Designing a minibinder for a thioredoxin-dependent peroxiredoxin

The target is a thioredoxin-dependent peroxiredoxin from Agaricomycetes.

Target sequence: MGKHPLIGQKAPTLTLPNYNGEDFALDPGANGVPTAIFFYPKSGSYGCTKEACEFRDALADKPDFKDAKIEVVGISADSVEEQKKFVEKHKLTYPVLSDAKGEARKAYTVGKGLLGMTDARVTFFVDKSGTVRDVLDTTINFGAHSKFVAKWLETMSAEEKKSTAEQPSQAASAEAAAPGPAE

Starting binder sequence: MKKSEIFKRKMERLFKLEENGDDKEKEIKLMEEILKDYELAKKNGNEEVLKDYPKEELEEIIDIIKEVLNQ

Predicted starting complex, target first:
């Protein structure tokens, strides 16, 4: 799955209106925590609802999401008004941004899914430094996107544990070692 | 193997083909097979074949498949 051109690159930054019509600065990694950015085709469909609610539930209930303090951002071409209805109906707990002009989809190189028939369903996992680690592009496997993020959070946690265990003497000698997940 | 297991395995294989994006011809062929199995199950009233998927979820996937196949 590592074919997206942004993998290994800094996640693009941009400003889009959120579901209240307020400018939101999308700046992954700025707070020193991982970010999941999910692009979805259209508010109100079953697939988009399942996807959005699974992220809501994961933020509330999954230890890996809570421990990492991961930020979740939803993005679609829907109007601010359409997104506000969607967010309020499903009590979503994270920013949802209106990309009506396609600026975010262009910046993130998000194409059309399913032979060009629909907007793509794409999730980016961005690490604490703001680097895109992986991208999942599947329009029809609605439940895969939250699992993809959960799997990356497990991977990140394991990498941090392994790094700390392998370098205790360097950390002790440096005393100014980069802080672990101090968020 | 039960028809529901065959249907489930076809769906899971389609998900993998879509994620990989490597072989659009296989993806289209599998969509055709899934649509055929779905329509036959619906025609015969054999909901057991489709039991592993919530009804609304499967209907949306099938609608997408139909759109792709009718382009």
């Amino acid at each position: 799955m590592g074919k997206h051109p942004l993998i290994g690159q800094k996640a693009p930054t941009l400003t889009l209106p959120n579901y209240n019509g307020e400018d939101f600065a999308l700046d992954p990694g700025a707070n020193g925590v991982p970010t999941a950015i999910f692009f979805y085709p259209k508010s109100g469909s079953y697939g988009c609802t399942k996807e959005a609610c699974e992220f809501r539930d994961a933020l509330a209930d999954k230890p890996d999401f809570k421990d990492a303090k991961i930020e979740v951002v939803g993005i679609s071409a829907d109007s601010v008004e359409e997104q506000k209805k969607f967010v309020e109906k499903h009590k979503l707990t994270y920013p949802v941004l209106s990309d009506a002009k396609g600026e975010a989809r262009k910046a993130y190189t998000v194409g059309k899914g399913l032979l060009g028939m629909t907007d793509a369903r794409v999730t980016f996992f961005v690490d604490k430094s703001g680097t895109v680690r992986d991208v999942l592009d599947t329009t029809i496997n609605f439940g895969a996107h939250s699992k993809f993020v959960a799997k990356w959070l497990e991977t990140m946690s394991a990498e941090e544990k392994k790094s700390t265990a392998e370098q205790p003497s360097q950390a002790a000698s440096a005393e100014a070692a980069a802080p672990g997940p101090a968020e | 193997m039960k028809k529901s297991e065959i249907f489930k395995r076809k769906m899971e294989r389609l998900f993998k083909l879509e994620e990989n994006g490597d072989d659009k011809e296989k993806e289209i062929k599998l969509m055709e097979e899934i649509l055929k199995d779905y329509e036959l199950a619906k025609k015969n009233g054999n909901e057991e074949v489709l039991k592993d998927y919530p009804k609304e979820e499967l209907e949306e996937i099938i609608d997408i498949i139909k759109e792709v196949l009718n382009q």

All structures and outcomes here are computed predictions, not laboratory measurements.

How would binding to the target shift if the binder took on L14I?

Prediction: It would probably not shift. Leu14, in the binder's first helix, rests against the target's Ile140. Isoleucine, equally large and hydrophobic, does the same, and the binder's Ile61 now reaches Ile140 too. The starting design remains the parent sequence.

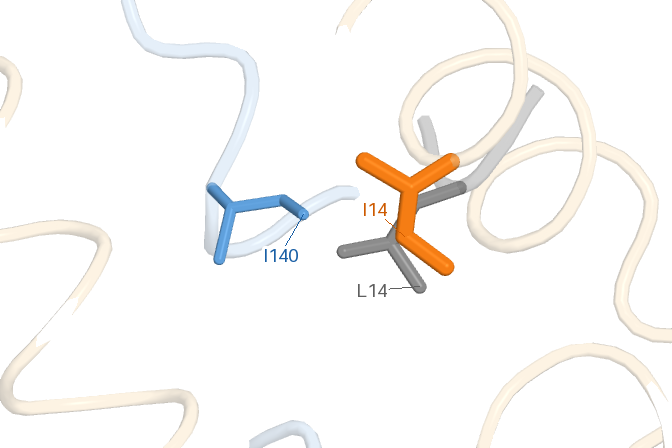
L14I beside the target's Ile140, with the old side chain in gray, the new one in orange and target residues in blue. Throughout, dashed lines are the polar contacts of just the one model drawn; the text follows the consensus of the predictions, so the two can differ.

How does the E19M/E57I/V68W variant fare against the target compared with the parent sequence?

Prediction: It fares far worse. In the parent, first-helix Glu19 touches the target's Leu136 and Thr138. In the third helix, Glu57 meets the target's Tyr46, Phe142 and Lys50, and Val68 meets its Leu114 and Leu115. The variant cannot be placed reliably. Lost charges or the bulk of tryptophan could be responsible, but the effects cannot be separated, and all three substitutions are dropped.

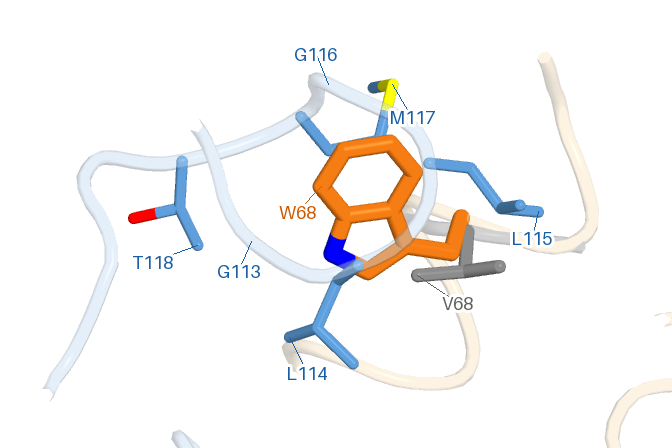
V68W near the target's Leu114, Leu115 and Met117, with the variant laid onto the parent's pose.

Is the E18I variant worth pursuing for binding?

Prediction: No, it is expected to bind much more weakly. Glu18, in the binder's first helix, lies against the target's Leu114 and Thr138 to Ile140, hydrogen bonding to Thr138 and to the backbone of Thr139 and Ile140. An isoleucine side chain cannot make such bonds, which may be why no dependable binding position emerges.

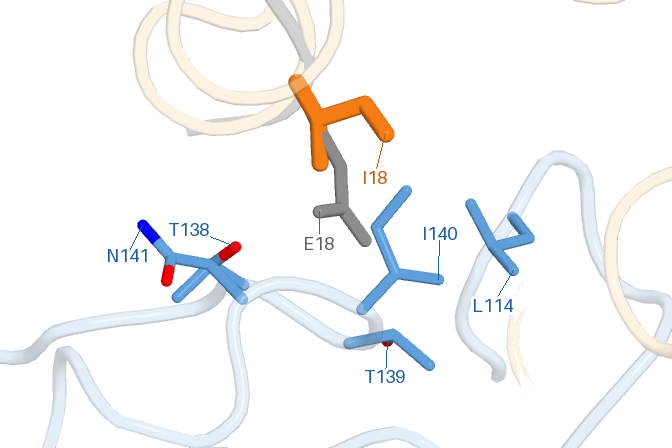
E18I beside the target's Leu114, Thr138, Thr139 and Ile140.

After E18Q, how well does this binder bind?

Prediction: Probably less well than before, though the drop is smaller than with isoleucine. Glutamine keeps the length of the binder's Glu18 and can hydrogen bond, yet the placement is again uncertain. The target's backbone around Thr139 may prefer a charged carboxylate to a neutral amide. Glu18 stays.

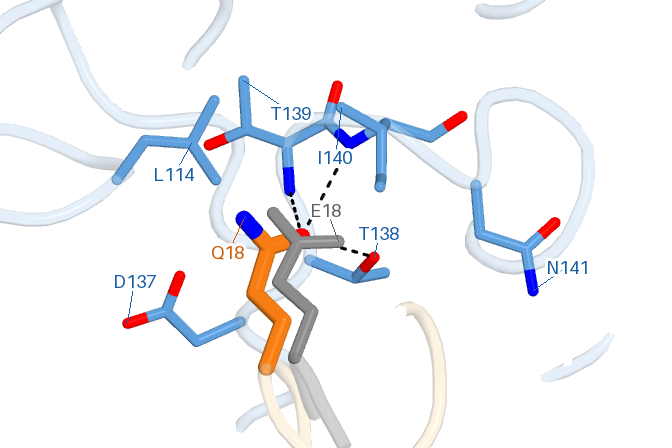
E18Q with the target's Leu114 and Asp137 to Asn141.

What would happen to binding if the binder took on E57L?

Prediction: It would likely weaken sharply. The binder's Glu57 lies against the target's Tyr46 and Phe142 and forms a salt bridge with its Lys50. Leucine might seem suited to the aromatic rings, but it yields no trustworthy complex. This spot may need a polar side chain, although the result does not single out the salt bridge as the cause.

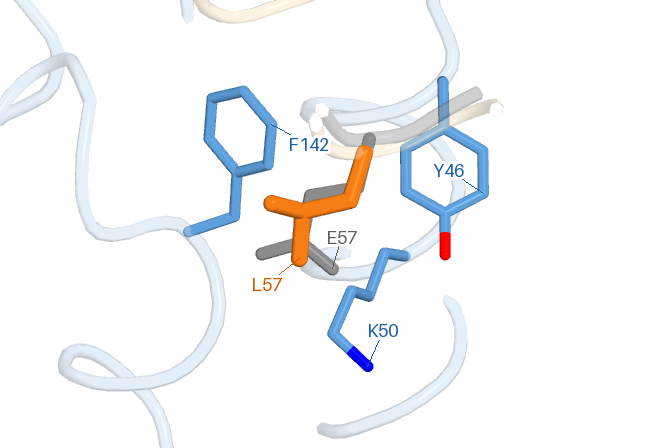
E57L among the target's Tyr46, Lys50 and Phe142.

How does the E67F variant compare with the parent sequence?

Prediction: It fares about equally. Near the end of the binder's third helix, Glu67 leans on the target's Met117. Aromatic rings often pair well with methionine, but phenylalanine only keeps the existing contact, and the substitution is not adopted.

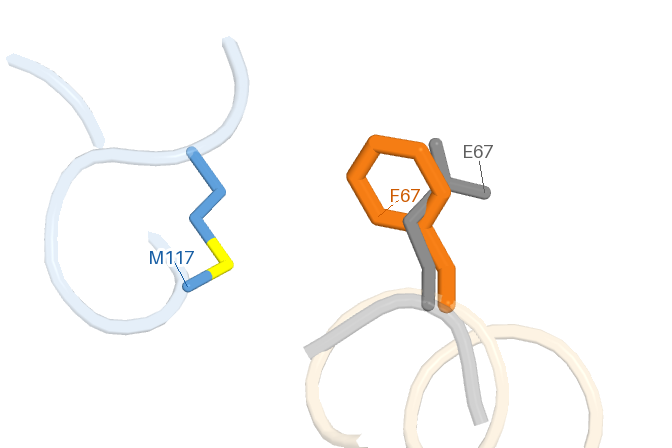
E67F next to the target's Met117.

Is G21K worth pursuing for binding?

Prediction: Yes, the variant is predicted to bind better. Gly21, in the loop after the binder's first helix, has no lasting contact with the target. Lysine reaches the target's Asp137 and forms a salt bridge, a new charge pair that plausibly explains the gain. This variant becomes the parent sequence.

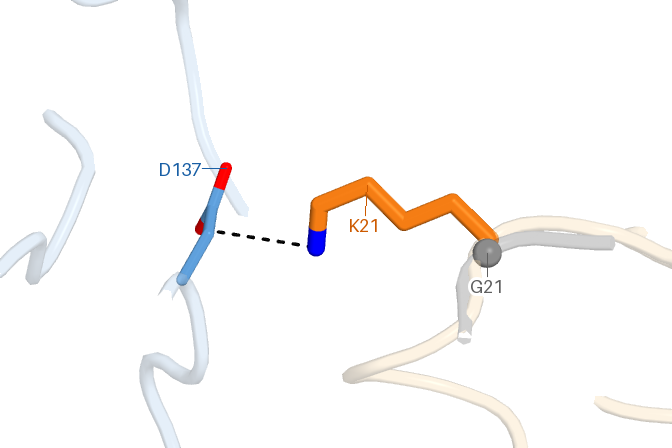
G21K beside the target's Asp137.

After N20K, how well does the binder bind?

Prediction: Probably about as well as before. Asn20, at the end of the binder's first helix, only grazes the target's Met1, and lysine finds no steady partner. Added positive charge appears to do little without an acid to pair with, so Asn20 stays.

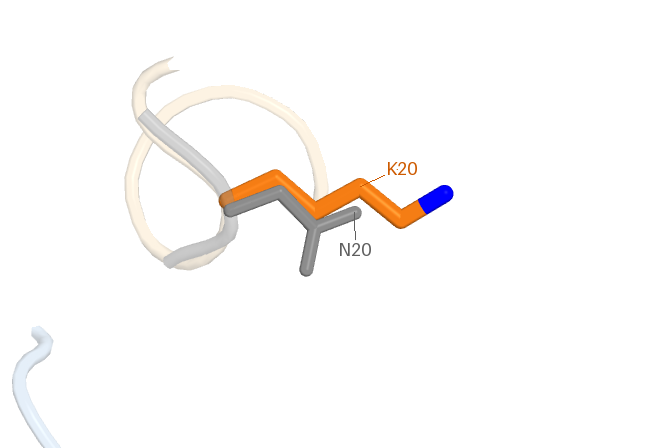
N20K, with no target residue close enough to be drawn.

How would binding shift with E18G?

Prediction: It would likely weaken greatly. Glycine removes a possible repulsion between the binder's Glu18 and the target's Asp137, but also the side chain that bonds to the target's Thr138 and Thr139. The variant has no convincing placement, suggesting that this anchor is worth far more than any relief of repulsion.

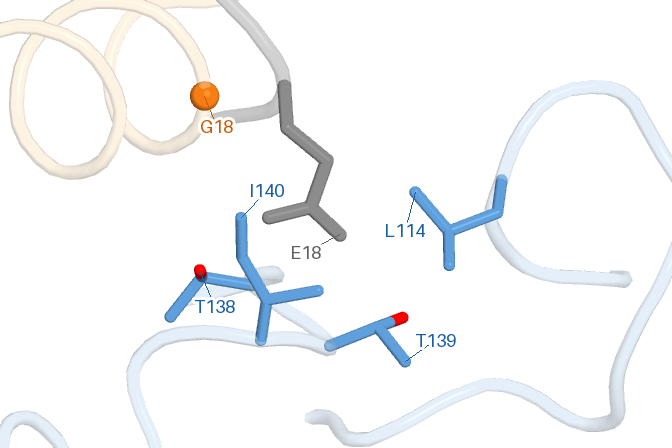
E18G with the target's Leu114, Thr138, Thr139 and Ile140.

How does the F15Q variant fare against the parent sequence?

Prediction: It fares much worse. Phe15, in the binder's first helix, covers the target's Ile140 and Asn141. Glutamine touches both and even adds a hydrogen bond to the Ile140 backbone, while the binder's Ile61 also meets Ile140. The added contacts seem a poor exchange for a broad hydrophobic ring, and Phe15 is retained.

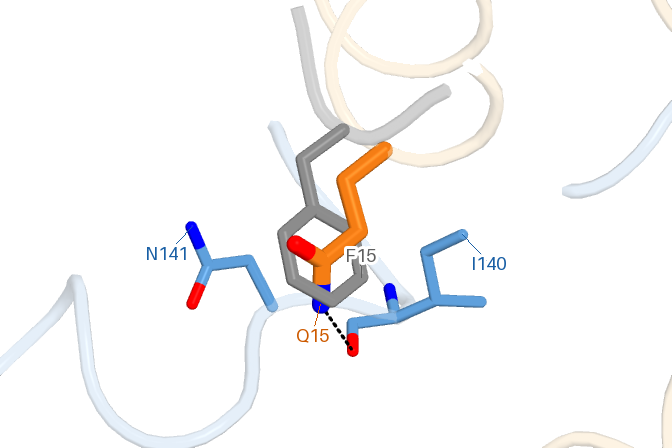
F15Q against the target's Ile140 and Asn141.

Is the E18D variant worth taking further?

Prediction: No, its predicted binding is weaker. Aspartate at binder position 18 still hydrogen bonds to the target's Thr138 and the Thr139 backbone, and adds a bond to the Ile140 backbone. The binder's Val68 also gains contact with the target's Leu114. These contacts do not explain the loss, though the shorter side chain may reach its partners with poorer geometry.

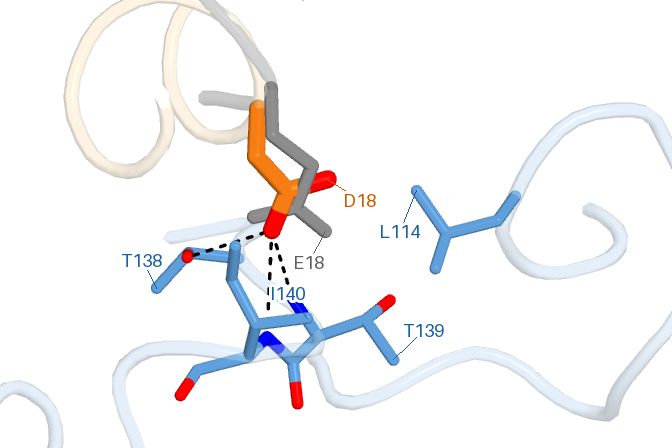
E18D beside the target's Leu114, Thr138, Thr139 and Ile140.

With N20L in place, how well does the binder bind?

Prediction: Probably much as before. Leucine gives up the faint contact between the binder's Asn20 and the target's Met1 and makes no other. As with lysine, the side chain seems to lie outside the working interface, and the parent is unchanged.

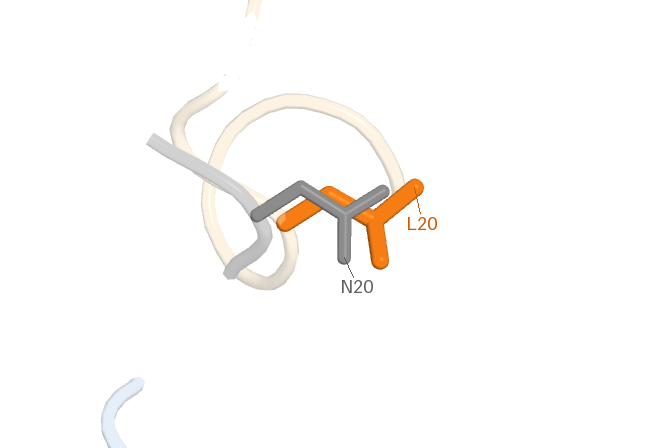
N20L, with no target residue near enough to show.

How would binding change if the binder took on E18D/E56T/E57Y?

Prediction: It would probably fall steeply. Besides shortening the binder's Glu18, this replaces two third-helix glutamates that touch the target's Tyr46, and no reliable complex results. E18D alone costs less, so the other substitutions probably add to the damage, in unknown shares. None is kept.

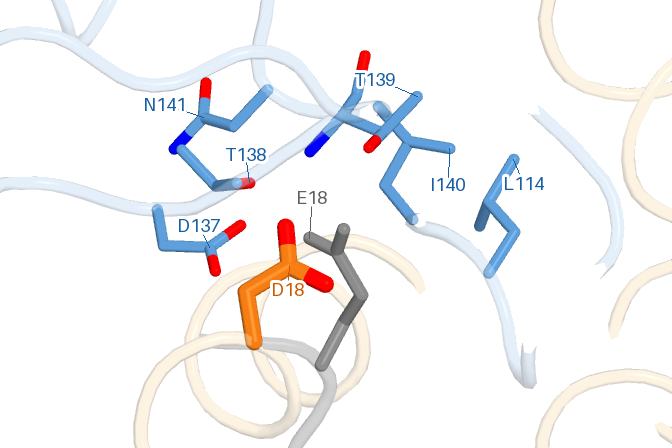
E18D near the target's Leu114 and Asp137 to Asn141, with the variant laid onto the parent's pose.

How does the K21S variant compare with the parent sequence?

Prediction: It fares worse. The binder's loop loses its salt bridge to the target's Asp137. Backbone hydrogen bonds appear from Ser21 to the target's Met1, and the binder's Glu18 and Ile61 gain contacts with the target's Ile140, but these apparently do not compensate. This supports the value of the charge pair, and Lys21 stays.

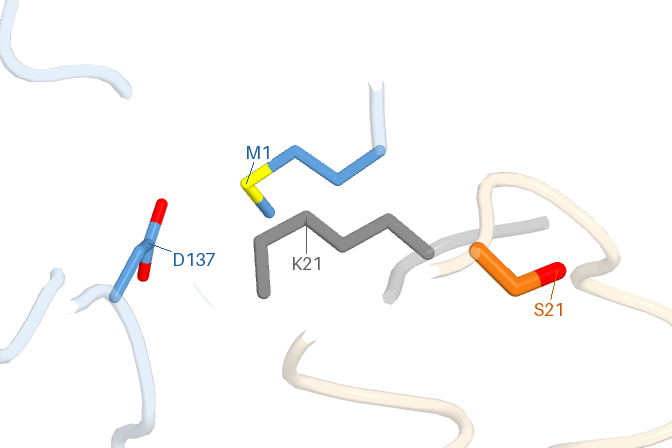
K21S with the target's Met1 and Asp137.

Is the L14Y variant worth pursuing for binding?

Prediction: Yes, it is expected to bind better. Tyrosine sits on the target's Ile140 as the binder's Leu14 does, and the surrounding contacts shift. The binder's Glu27, Glu57 and Ile61 gain packing with the target's Leu115, Lys50 and Ile140, respectively. Meanwhile, the binder's Glu18 leaves the target's Leu114, and its Glu60 loses hydrogen bonds to the backbone of the target's Tyr46 and Gly47. The larger ring may seat the helices more favorably. This is the new parent sequence.

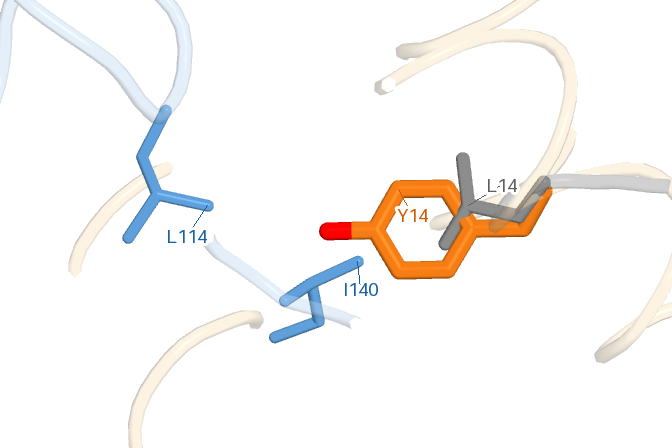
L14Y near the target's Leu114 and Ile140.

After E67L, how well does this binder bind?

Prediction: Probably less well than before. Leucine touches the target's Met117 just as the binder's Glu67 does, so the contacts leave the decline unexplained. Neither hydrophobic replacement tried here helps, and Glu67 remains.

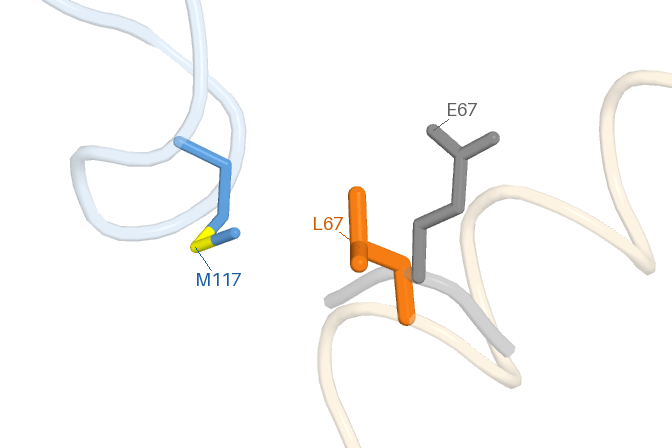
E67L next to the target's Met117.

How would binding shift with Y14F/K21R/Q71F?

Prediction: It would likely weaken a great deal. The binder's Phe14 still meets the target's Ile140. Arg21 keeps the salt bridge to the target's Asp137 but loses lysine's packing and backbone hydrogen bond there. At the binder's end, Phe71 trades glutamine's bond to the target's Leu115 backbone for contact with its Met117. Several shifts seen with L14Y also reverse. Lost hydrogen bonds may contribute, but no single substitution can be blamed, and the parent stands.

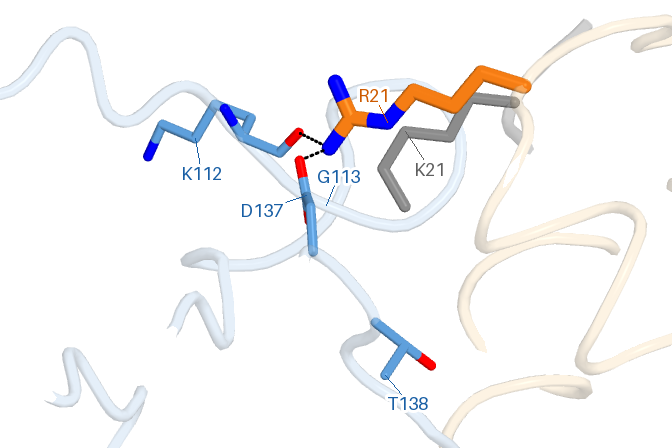
K21R near the target's Lys112, Gly113, Asp137 and Thr138.

How does the E19A/E60Y/I64L variant fare compared with the parent sequence?

Prediction: It fares better. The binder's Ala19 gives up glutamate's packing on the target's Leu136 and Thr138, only brushing Asp137 and Thr138. In the third helix, Tyr60 keeps contact with the target's Tyr46 and Phe142 and adds Gly47, while Leu64 holds the target's Leu114 and Ile140 but leaves Phe142. The binder's Glu18 and Val68 pick up the target's Leu114, and its Glu57 loses the salt bridge to Lys50, so that bridge appears dispensable here. Aromatic packing and less negative charge near the target's Asp137 could both help, but the credit cannot be divided. All three substitutions are kept.

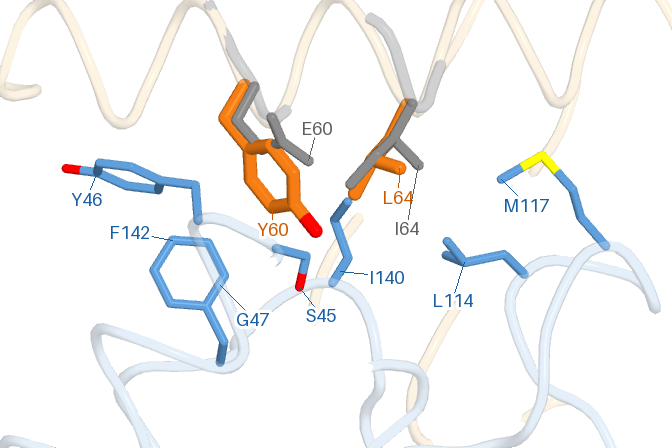
E60Y/I64L with the target's Tyr46, Gly47, Leu114, Ile140 and Phe142.

The best design overall carries L14Y/E19A/G21K/E60Y/I64L. It has a confidently modelled interface and is predicted to bind far better than the starting design.

Final binder sequence: MKKSEIFKRKMERYFKLEANKDDKEKEIKLMEEILKDYELAKKNGNEEVLKDYPKEELEYIIDLIKEVLNQ

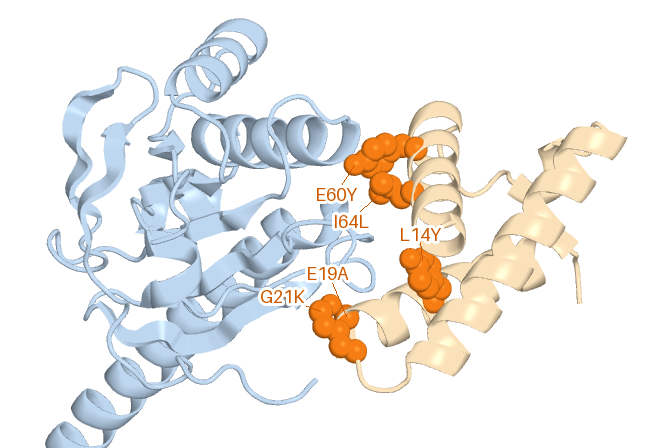
The final complex, with the target in pale blue, the binder in pale orange and side chains that differ from the start as orange spheres.

What does this target want from a binder?

The predictions favor aromatic side chains at binder positions 14 and 15, tyrosine and phenylalanine, over the target's Ile140. Beside them, they favor glutamate at 18, bonded to the target's Thr138 and the Thr139 backbone, and lysine at 21, paired with its Asp137. In the best design, the binder's Glu56, Glu57, Tyr60 and Ile61 cover the patch formed by the target's Tyr46 and Phe142. The binder's Ile28, Leu64 and Val68 supply aliphatic packing around the target's Leu114 and Leu115. Tyr60 and Leu64 are supported only as a set with Ala19.

The predictions argue against replacing the binder's Glu18, even with glutamine or aspartate, and against glutamine at 15, serine at 21 or leucine at 57. Hydrophobic replacements at 67 bring no predicted gain, and position 20 appears to matter little.